# Substitutions in a minibinder against a Betaproteobacteria response regulator

The target was a response regulator from Betaproteobacteria.

Target sequence: MKIFLVEDSEVILVHLRHIVSEMPGAVVLGEANRQDDAVAGIAVTRPDVVILDLGLAQGNGIEVLRHVRPLQPALRFIVLSNKTAEQYRNRCLDLGAHLFLDKARDLENLPRHLAALEVRPAN

Starting binder sequence: MNDTNAELIALAERIAATSKKPYLREMAREVLRNAEAQGGPNYDDETRDQVELVVRLEMKAEAAQ

Structure prediction before any mutation:
Amino acid sequence: MKIFLVEDSEVILVHLRHIVSEMPGAVVLGEANRQDDAVAGIAVTRPDVVILDLGLAQGNGIEVLRHVRPLQPALRFIVLSNKTAEQYRNRCLDLGAHLFLDKARDLENLPRHLAALEVRPAN
Amino acid sequence: MNDTNAELIALAERIAATSKKPYLREMAREVLRNAEAQGGPNYDDETRDQVELVVRLEMKAEAAQ
């Protein structure tokens, strides 16, 4: 499983790298903390999964999803956000995100969600 | 309010020095760097949430041993 991380917090990046390091057969292909870097990096690395923060150092994670998702239909997005209001969740899911997770509450569940993607159902 | 933040800083300092998990020591150092950049115990709610995350992860790691 090839993973791209879109996150501007080094605290969270350290944690995410550790989570991936514990998963056999998973690798981080790249990281970005800005919208433009994320769009470019995902286009070049072509991952299986993007872990996407909505609050970025510059730009907006929803815009990363909106620009990338149509160009890579097989790519799965797991949104991981402090912005948990229902409108953000609904917007991300409408744009084709696979999951919307609360960064404060759901980080410990992320390994389980990533493992579920290894089955790779077509739909 | 800021005394809670100061208590969390002290916990993060202990985690950075003594945690058996290298990634928890690194996370603790990063939250401390962020708090220092904001004037120590006056750090914002996002930084507090991250310090609390580091503390929670350390407590789980200790309980698993």

All structures and binding outcomes here are predictions from modelled complexes, not measurements.

## Round 1: E46M/K60R

The binder substitutions E46M/K60R reduced predicted binding relative to the starting design, which remained the parent. Both lay in helix 3. R60 kept the salt bridge that K60 had made with target E108, and M46, like E46, only grazed target N82. Such similar contacts did not explain the decline.

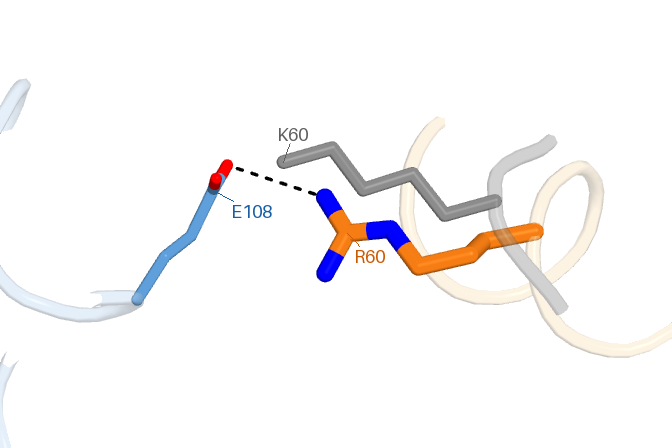
K60R beside target E108, with the old side chain in gray, the new one in orange and target residues in blue. Only one of the repeated predictions is pictured each time, with dashes for its possible hydrogen bonds; the text follows the consensus of the predictions, so the two can differ.

## Round 2: E30N/E46L

With E30N/E46L, the modelled interaction got weaker. In binder helix 2, E30 had rested against target E10 and V11, whereas the shorter N30 only brushed these and V14. L46 remained at the fringe of target N82, and binder L57 gained contact with target E108. Poorer packing at position 30 was a plausible cause, though E46L may have contributed. Neither substitution was kept.

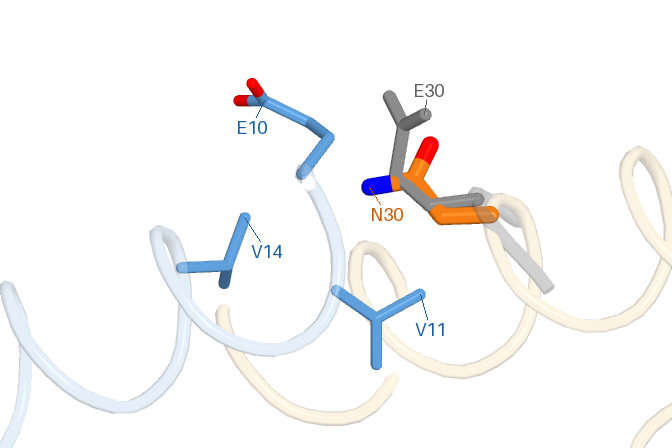
E30N with target E10, V11 and V14.

## Round 3: E26G/V31P

E26G/V31P was predicted to destabilize the complex severely. In the parent's helix 2, E26 lay against target V14, near the like charge of E10, and V31 met target V11. The variant could not be placed reliably on the target, so its contacts were unknown. Glycine makes a helix more flexible, and proline interrupts its backbone hydrogen bonds, so the pair may have disrupted helix 2. It was discarded.

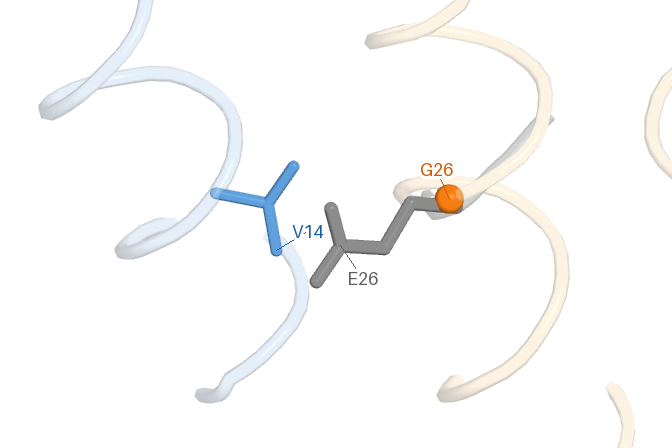
E26G near target V14, with the variant laid onto the parent's pose.

## Round 4: V31L/N34A

The V31L/N34A variant underperformed the parent in silico and was set aside. In binder helix 2, L31 preserved the valine's hydrophobic contact with target V11, while A34 lost the asparagine's light touch on that residue. Binder E26 also ceased to lie close to target E10, which should, if anything, have eased repulsion. These small shifts offered no clear explanation.

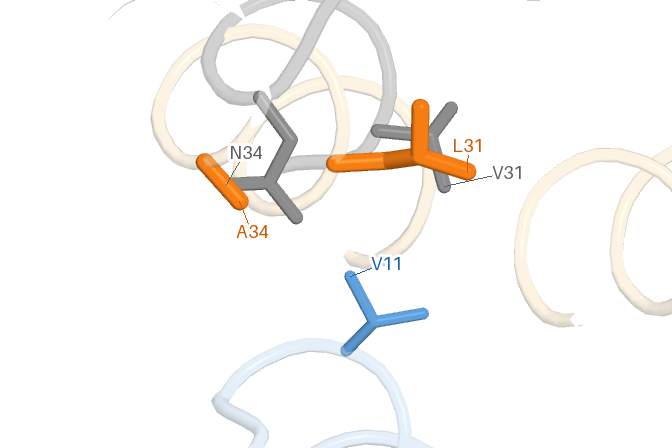
V31L and N34A around target V11.

## Round 5: D3Y/K21E

Predicted binding improved with D3Y/K21E, and this variant became the parent. Both positions lay in binder loops, and neither made persistent contact with the target before or after substitution.

The contacts changed elsewhere. Binder R56, which in the starting design hydrogen-bonded to the backbone of target A104, replaced K60 as the salt-bridge partner of target E108. Binder M27 lost its contact with target V11. An indirect effect on the binder's shape or charge distribution was possible, but the contacts did not establish why the pair helped.

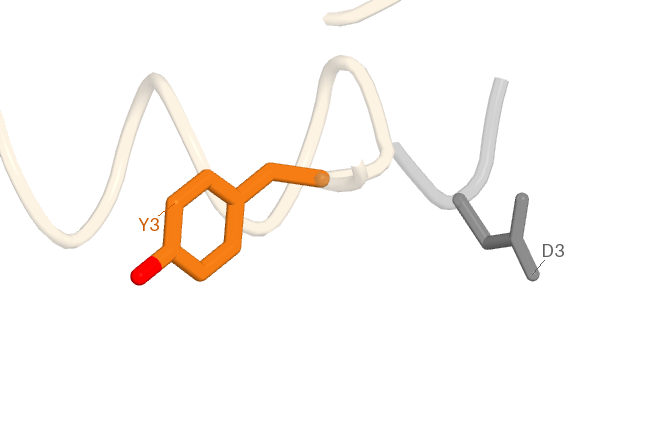
D3Y, with the old binder laid onto the new pose and no target residue close enough to be drawn.

## Round 6: Y43P/E46D

Y43P/E46D weakened the modelled interaction and was not retained. Binder loop position 43 stayed clear of the target with either residue. In this parent, E46 hydrogen-bonded to target N82, and aspartate, one methylene shorter, lost that bond. Binder E30 also came near the like charge of target E10, although the M27 contact with target V11 and the K60 bridge to target E108 returned. The lost bond, the repulsion or the proline's backbone constraint could each have mattered.

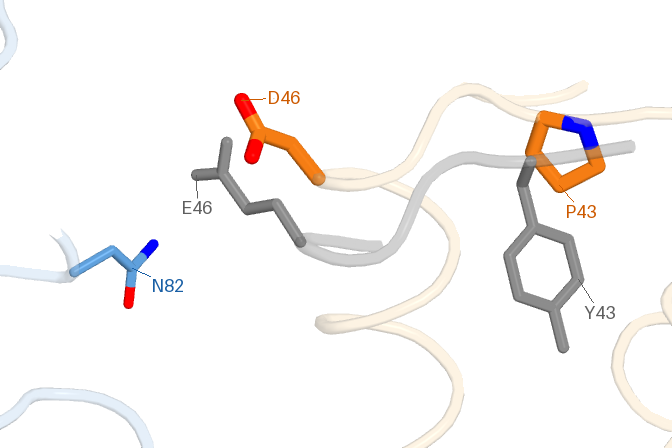
E46D and Y43P, shown with target N82.

## Round 7: R56D/L57T

Predicted binding was far weaker after R56D/L57T, so the parent stood. Both substitutions removed interactions from binder helix 3. R56 had formed a salt bridge with target E108, whereas D56 carried the same charge as that glutamate and made no lasting contact. L57 had lain against target H15, which the smaller, polar T57 scarcely reached. Binder K60 regained its bridge to E108 and M27 its contact with target V11, but these apparently could not compensate.

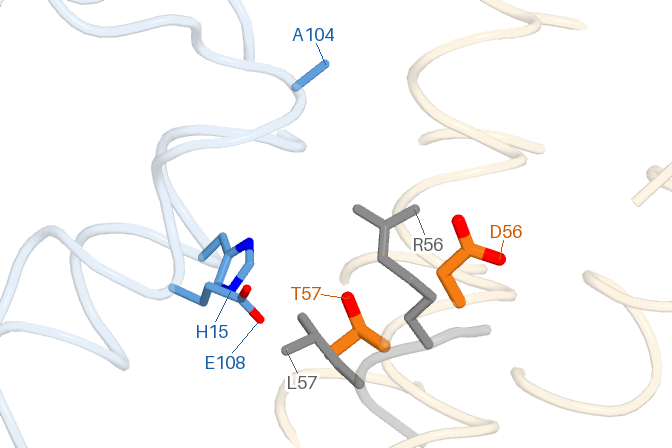
L57T and R56D with target H15, A104 and E108.

## Round 8: E26D/Q50K

E26D/Q50K was predicted to destabilize the complex and was dropped. Binder D26 no longer lay close to the charge of target E10, but it also gave up most of the glutamate's contact with V14. In helix 3, K50 retained the glutamine's hydrogen bond to target S9 and its contact with V11, and binder M27 again reached V11. Reduced coverage of V14 or a poorly suited positive charge at position 50 might have been responsible.

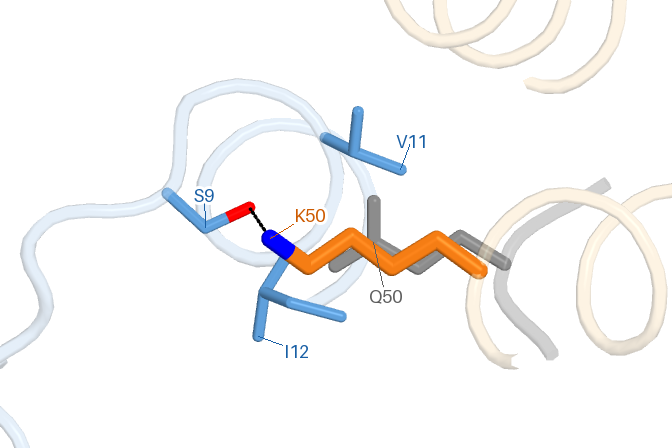
Q50K with target S9, V11 and I12.

## Round 9: E30I/Q50E

The E30I/Q50E variant outperformed the parent in silico and replaced it, carrying D3Y/K21E forward as well. Binder I30 met target E10 and V11 as the glutamate had, but offered a hydrophobic surface suited to valine and no negative charge beside E10. Binder E50 kept the hydrogen bond to target S9 and the contact with V11.

Around them, binder R33 formed a salt bridge with target E10, E26 no longer sat near that like charge, and M27 regained target V11. Better packing and charge pairing around E10 and V11 probably helped, although neither substitution was tested alone.

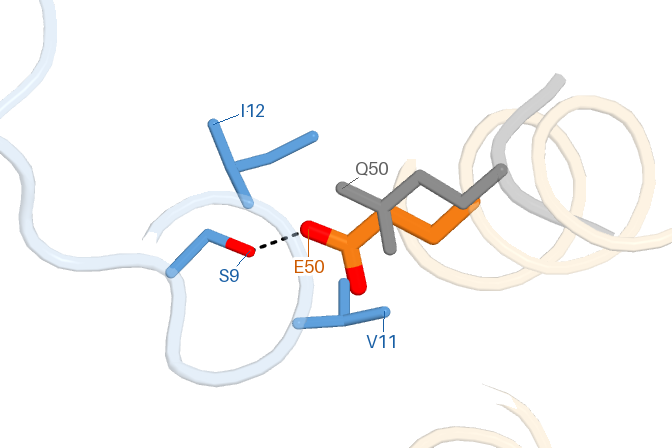
Q50E with target S9, V11 and I12.

## Round 10: R56H/L57M

R56H/L57M reduced predicted binding and was rejected. Binder M57 maintained the leucine's contact with target H15, but H56 lost the salt bridge to target E108. Histidine is shorter than arginine and mostly uncharged at neutral pH. As in round 7, the decline accompanied loss of the R56 bridge, suggesting that it mattered, though position 57 changed in both rounds too.

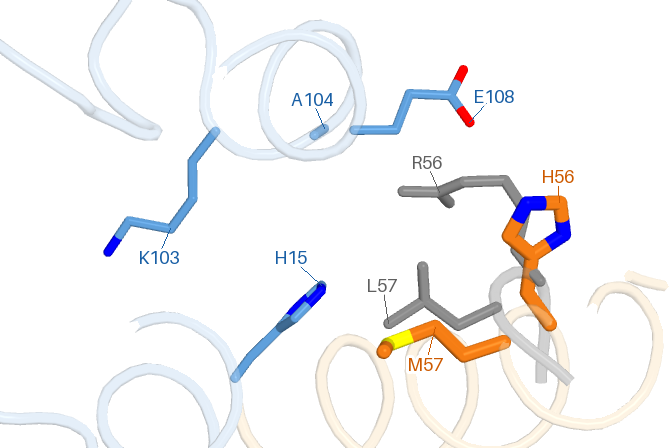
L57M and R56H with target H15, K103, A104 and E108.

## Round 11: T18G/V31L

Predicted binding was essentially unchanged by T18G/V31L, and the parent was retained. Position 18, in binder helix 1, had no regular target contact as threonine or glycine. L31 met target V11 just as V31 had, so the extra carbon appeared to add little. This tolerance hinted that the decline in round 4 came from N34A or depended on that earlier parent.

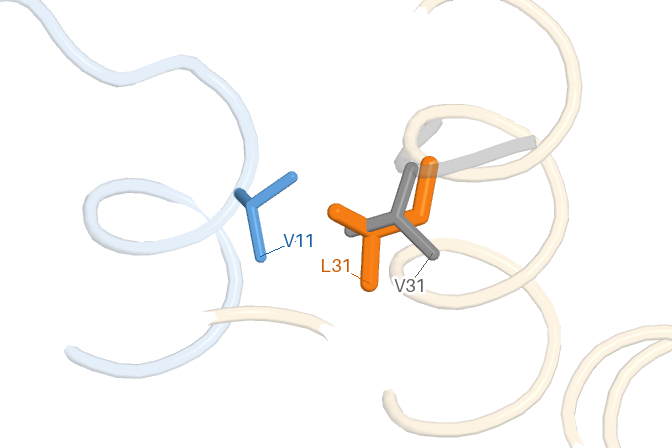
V31L beside target V11.

## Round 12: V31L/L32V

V31L/L32V left the modelled interaction about as strong as before and was not adopted. Binder L31 again lay against target V11, while its helix 2 neighbour at position 32 stayed out of the interface as leucine or valine. Either aliphatic residue seemed adequate at each position.

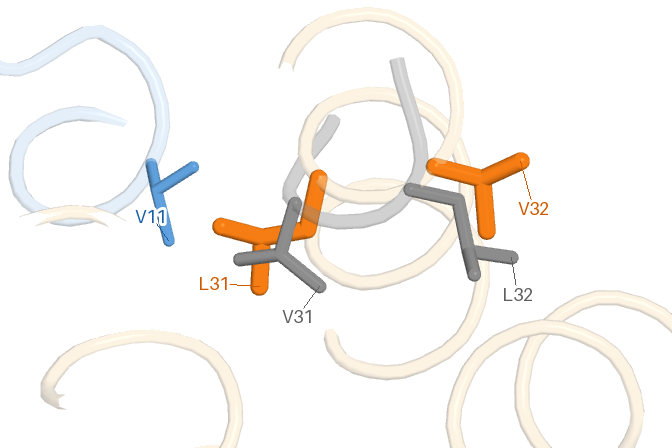
V31L and L32V, shown with target V11.

## Round 13: L32V/D45G

The L32V/D45G variant performed on a par with the parent in silico and did not replace it. Neither binder position 32 nor position 45, in helix 3, engaged the target before or after the change. This was consistent with their tolerance, although round 5 had shown that positions outside the interface could still affect the prediction.

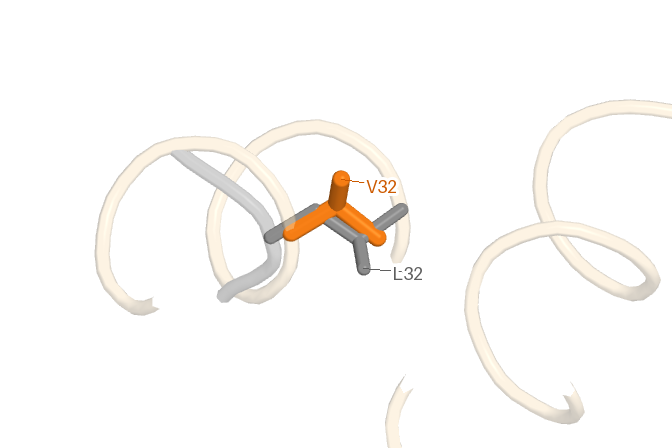
L32V, with no target residue close enough to be drawn.

## Round 14: I30A/L53Q

Predicted binding was weaker with I30A/L53Q, leaving the parent in place. Binder A30 still contacted target E10 and V11, but with a much smaller side chain. In helix 3, L53 had nestled against target L107, whereas the polar Q53 only skimmed H15, A104 and L107. Both substitutions removed hydrophobic surface from the interface, a likely reason for the decline, but their shares could not be separated.

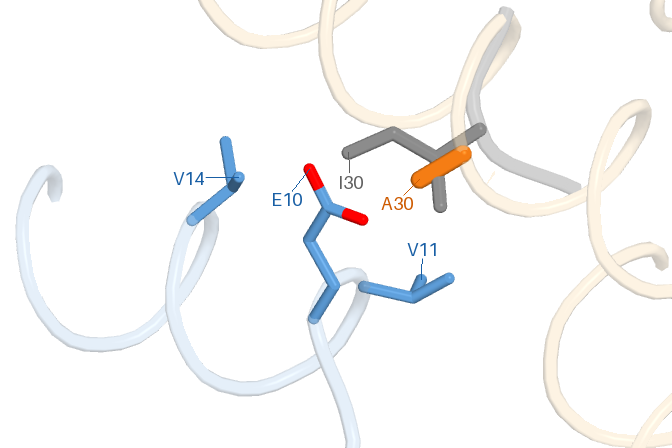
I30A with target E10, V11 and V14.

## Round 15: Y43F/V54L

Y43F/V54L made no appreciable difference to predicted binding and was not carried forward. Removing the hydroxyl at binder loop position 43 affected no target contact. In helix 3, V54 had made only glancing contact with target V11, and L54 lost it, suggesting that this contact contributed little.

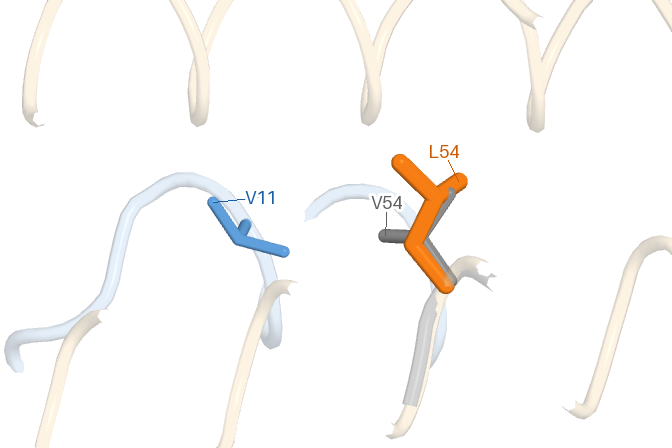
V54L near target V11.

## Round 16: I30K/L57Y

The modelled interaction got weaker with I30K/L57Y, and the parent was kept. Binder K30 formed a salt bridge with target E10 and lay against E10 and V14, but lost the isoleucine's contact with V11. Binder Y57 kept the contact with target H15, reached E108 and hydrogen-bonded to its backbone.

Added polar contacts were therefore not enough. Polar groups must shed water to pair, and their return may have been too small to offset losing the hydrophobic contact with V11 or accommodating the bulkier tyrosine.

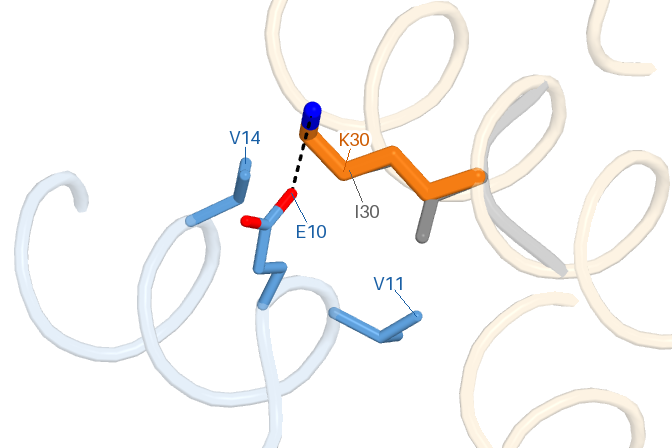
I30K with target E10, V11 and V14.

## Round 17: M27R/R33Y

M27R/R33Y was predicted to destabilize the complex greatly and was discarded. In the parent's helix 2, M27 spanned target V11, V14 and H15, while R33 paired with target E10. The variant yielded no dependable binding arrangement, so its contacts could not be assessed. Arginine would have brought a charge into a largely hydrophobic patch, and tyrosine could not have sustained the salt bridge. Either may have contributed.

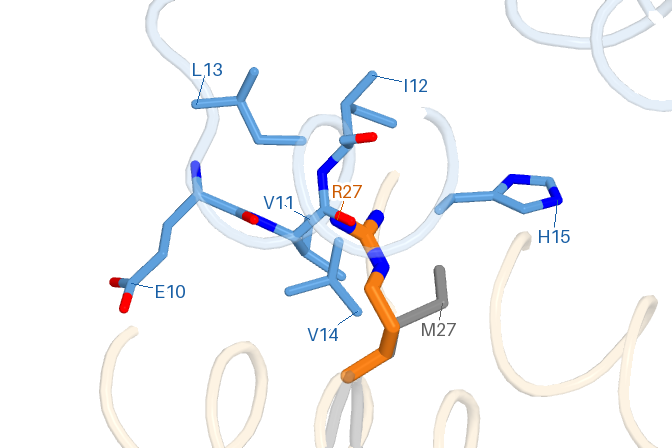
M27R near target residues E10 to H15, with the variant laid onto the parent's pose.

## The final design

The best design was the round 9 variant, D3Y/K21E/E30I/Q50E. It had stronger predicted binding than the starting design and a confidently modelled interface.

Final binder sequence: MNYTNAELIALAERIAATSKEPYLREMARIVLRNAEAQGGPNYDDETRDEVELVVRLEMKAEAAQ

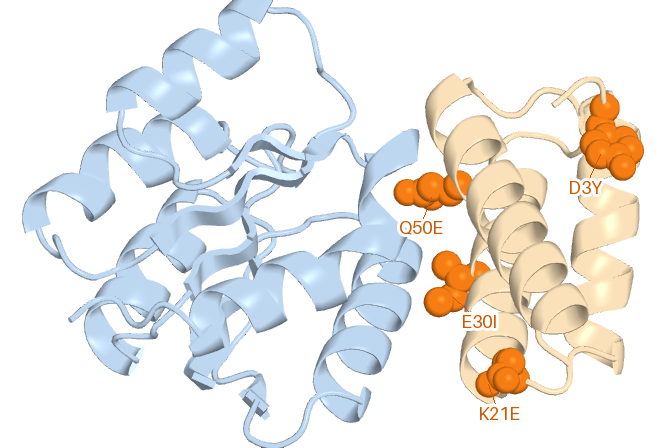
The final complex, with the target in pale blue, the binder in pale orange and side chains that differ from the start as orange spheres.

## What the predictions favored

Because substitutions came in pairs, preferences at single positions remained inferences. The predictions favored hydrophobic coverage of target V11, V14 and H15, with methionine at binder position 27, isoleucine at 30, valine or leucine at 31 and leucine at 57. Binder L53 extended this surface to target L107, while Y23, never varied, covered target H18.

The favored polar contacts paired binder R33 with target E10, R56 with target E108 and E50 with target S9. Full-length glutamates also appeared preferable at binder position 26, against target V14, and at 46, near target N82.

The predictions argued against glycine and proline together in the contacting stretch of helix 2, a charge at position 27, lysine at 50, and loss of either arginine bridge. They also disfavored variants with smaller or more polar residues at 30, 53 and 57, even when these brought a new salt bridge or hydrogen bond.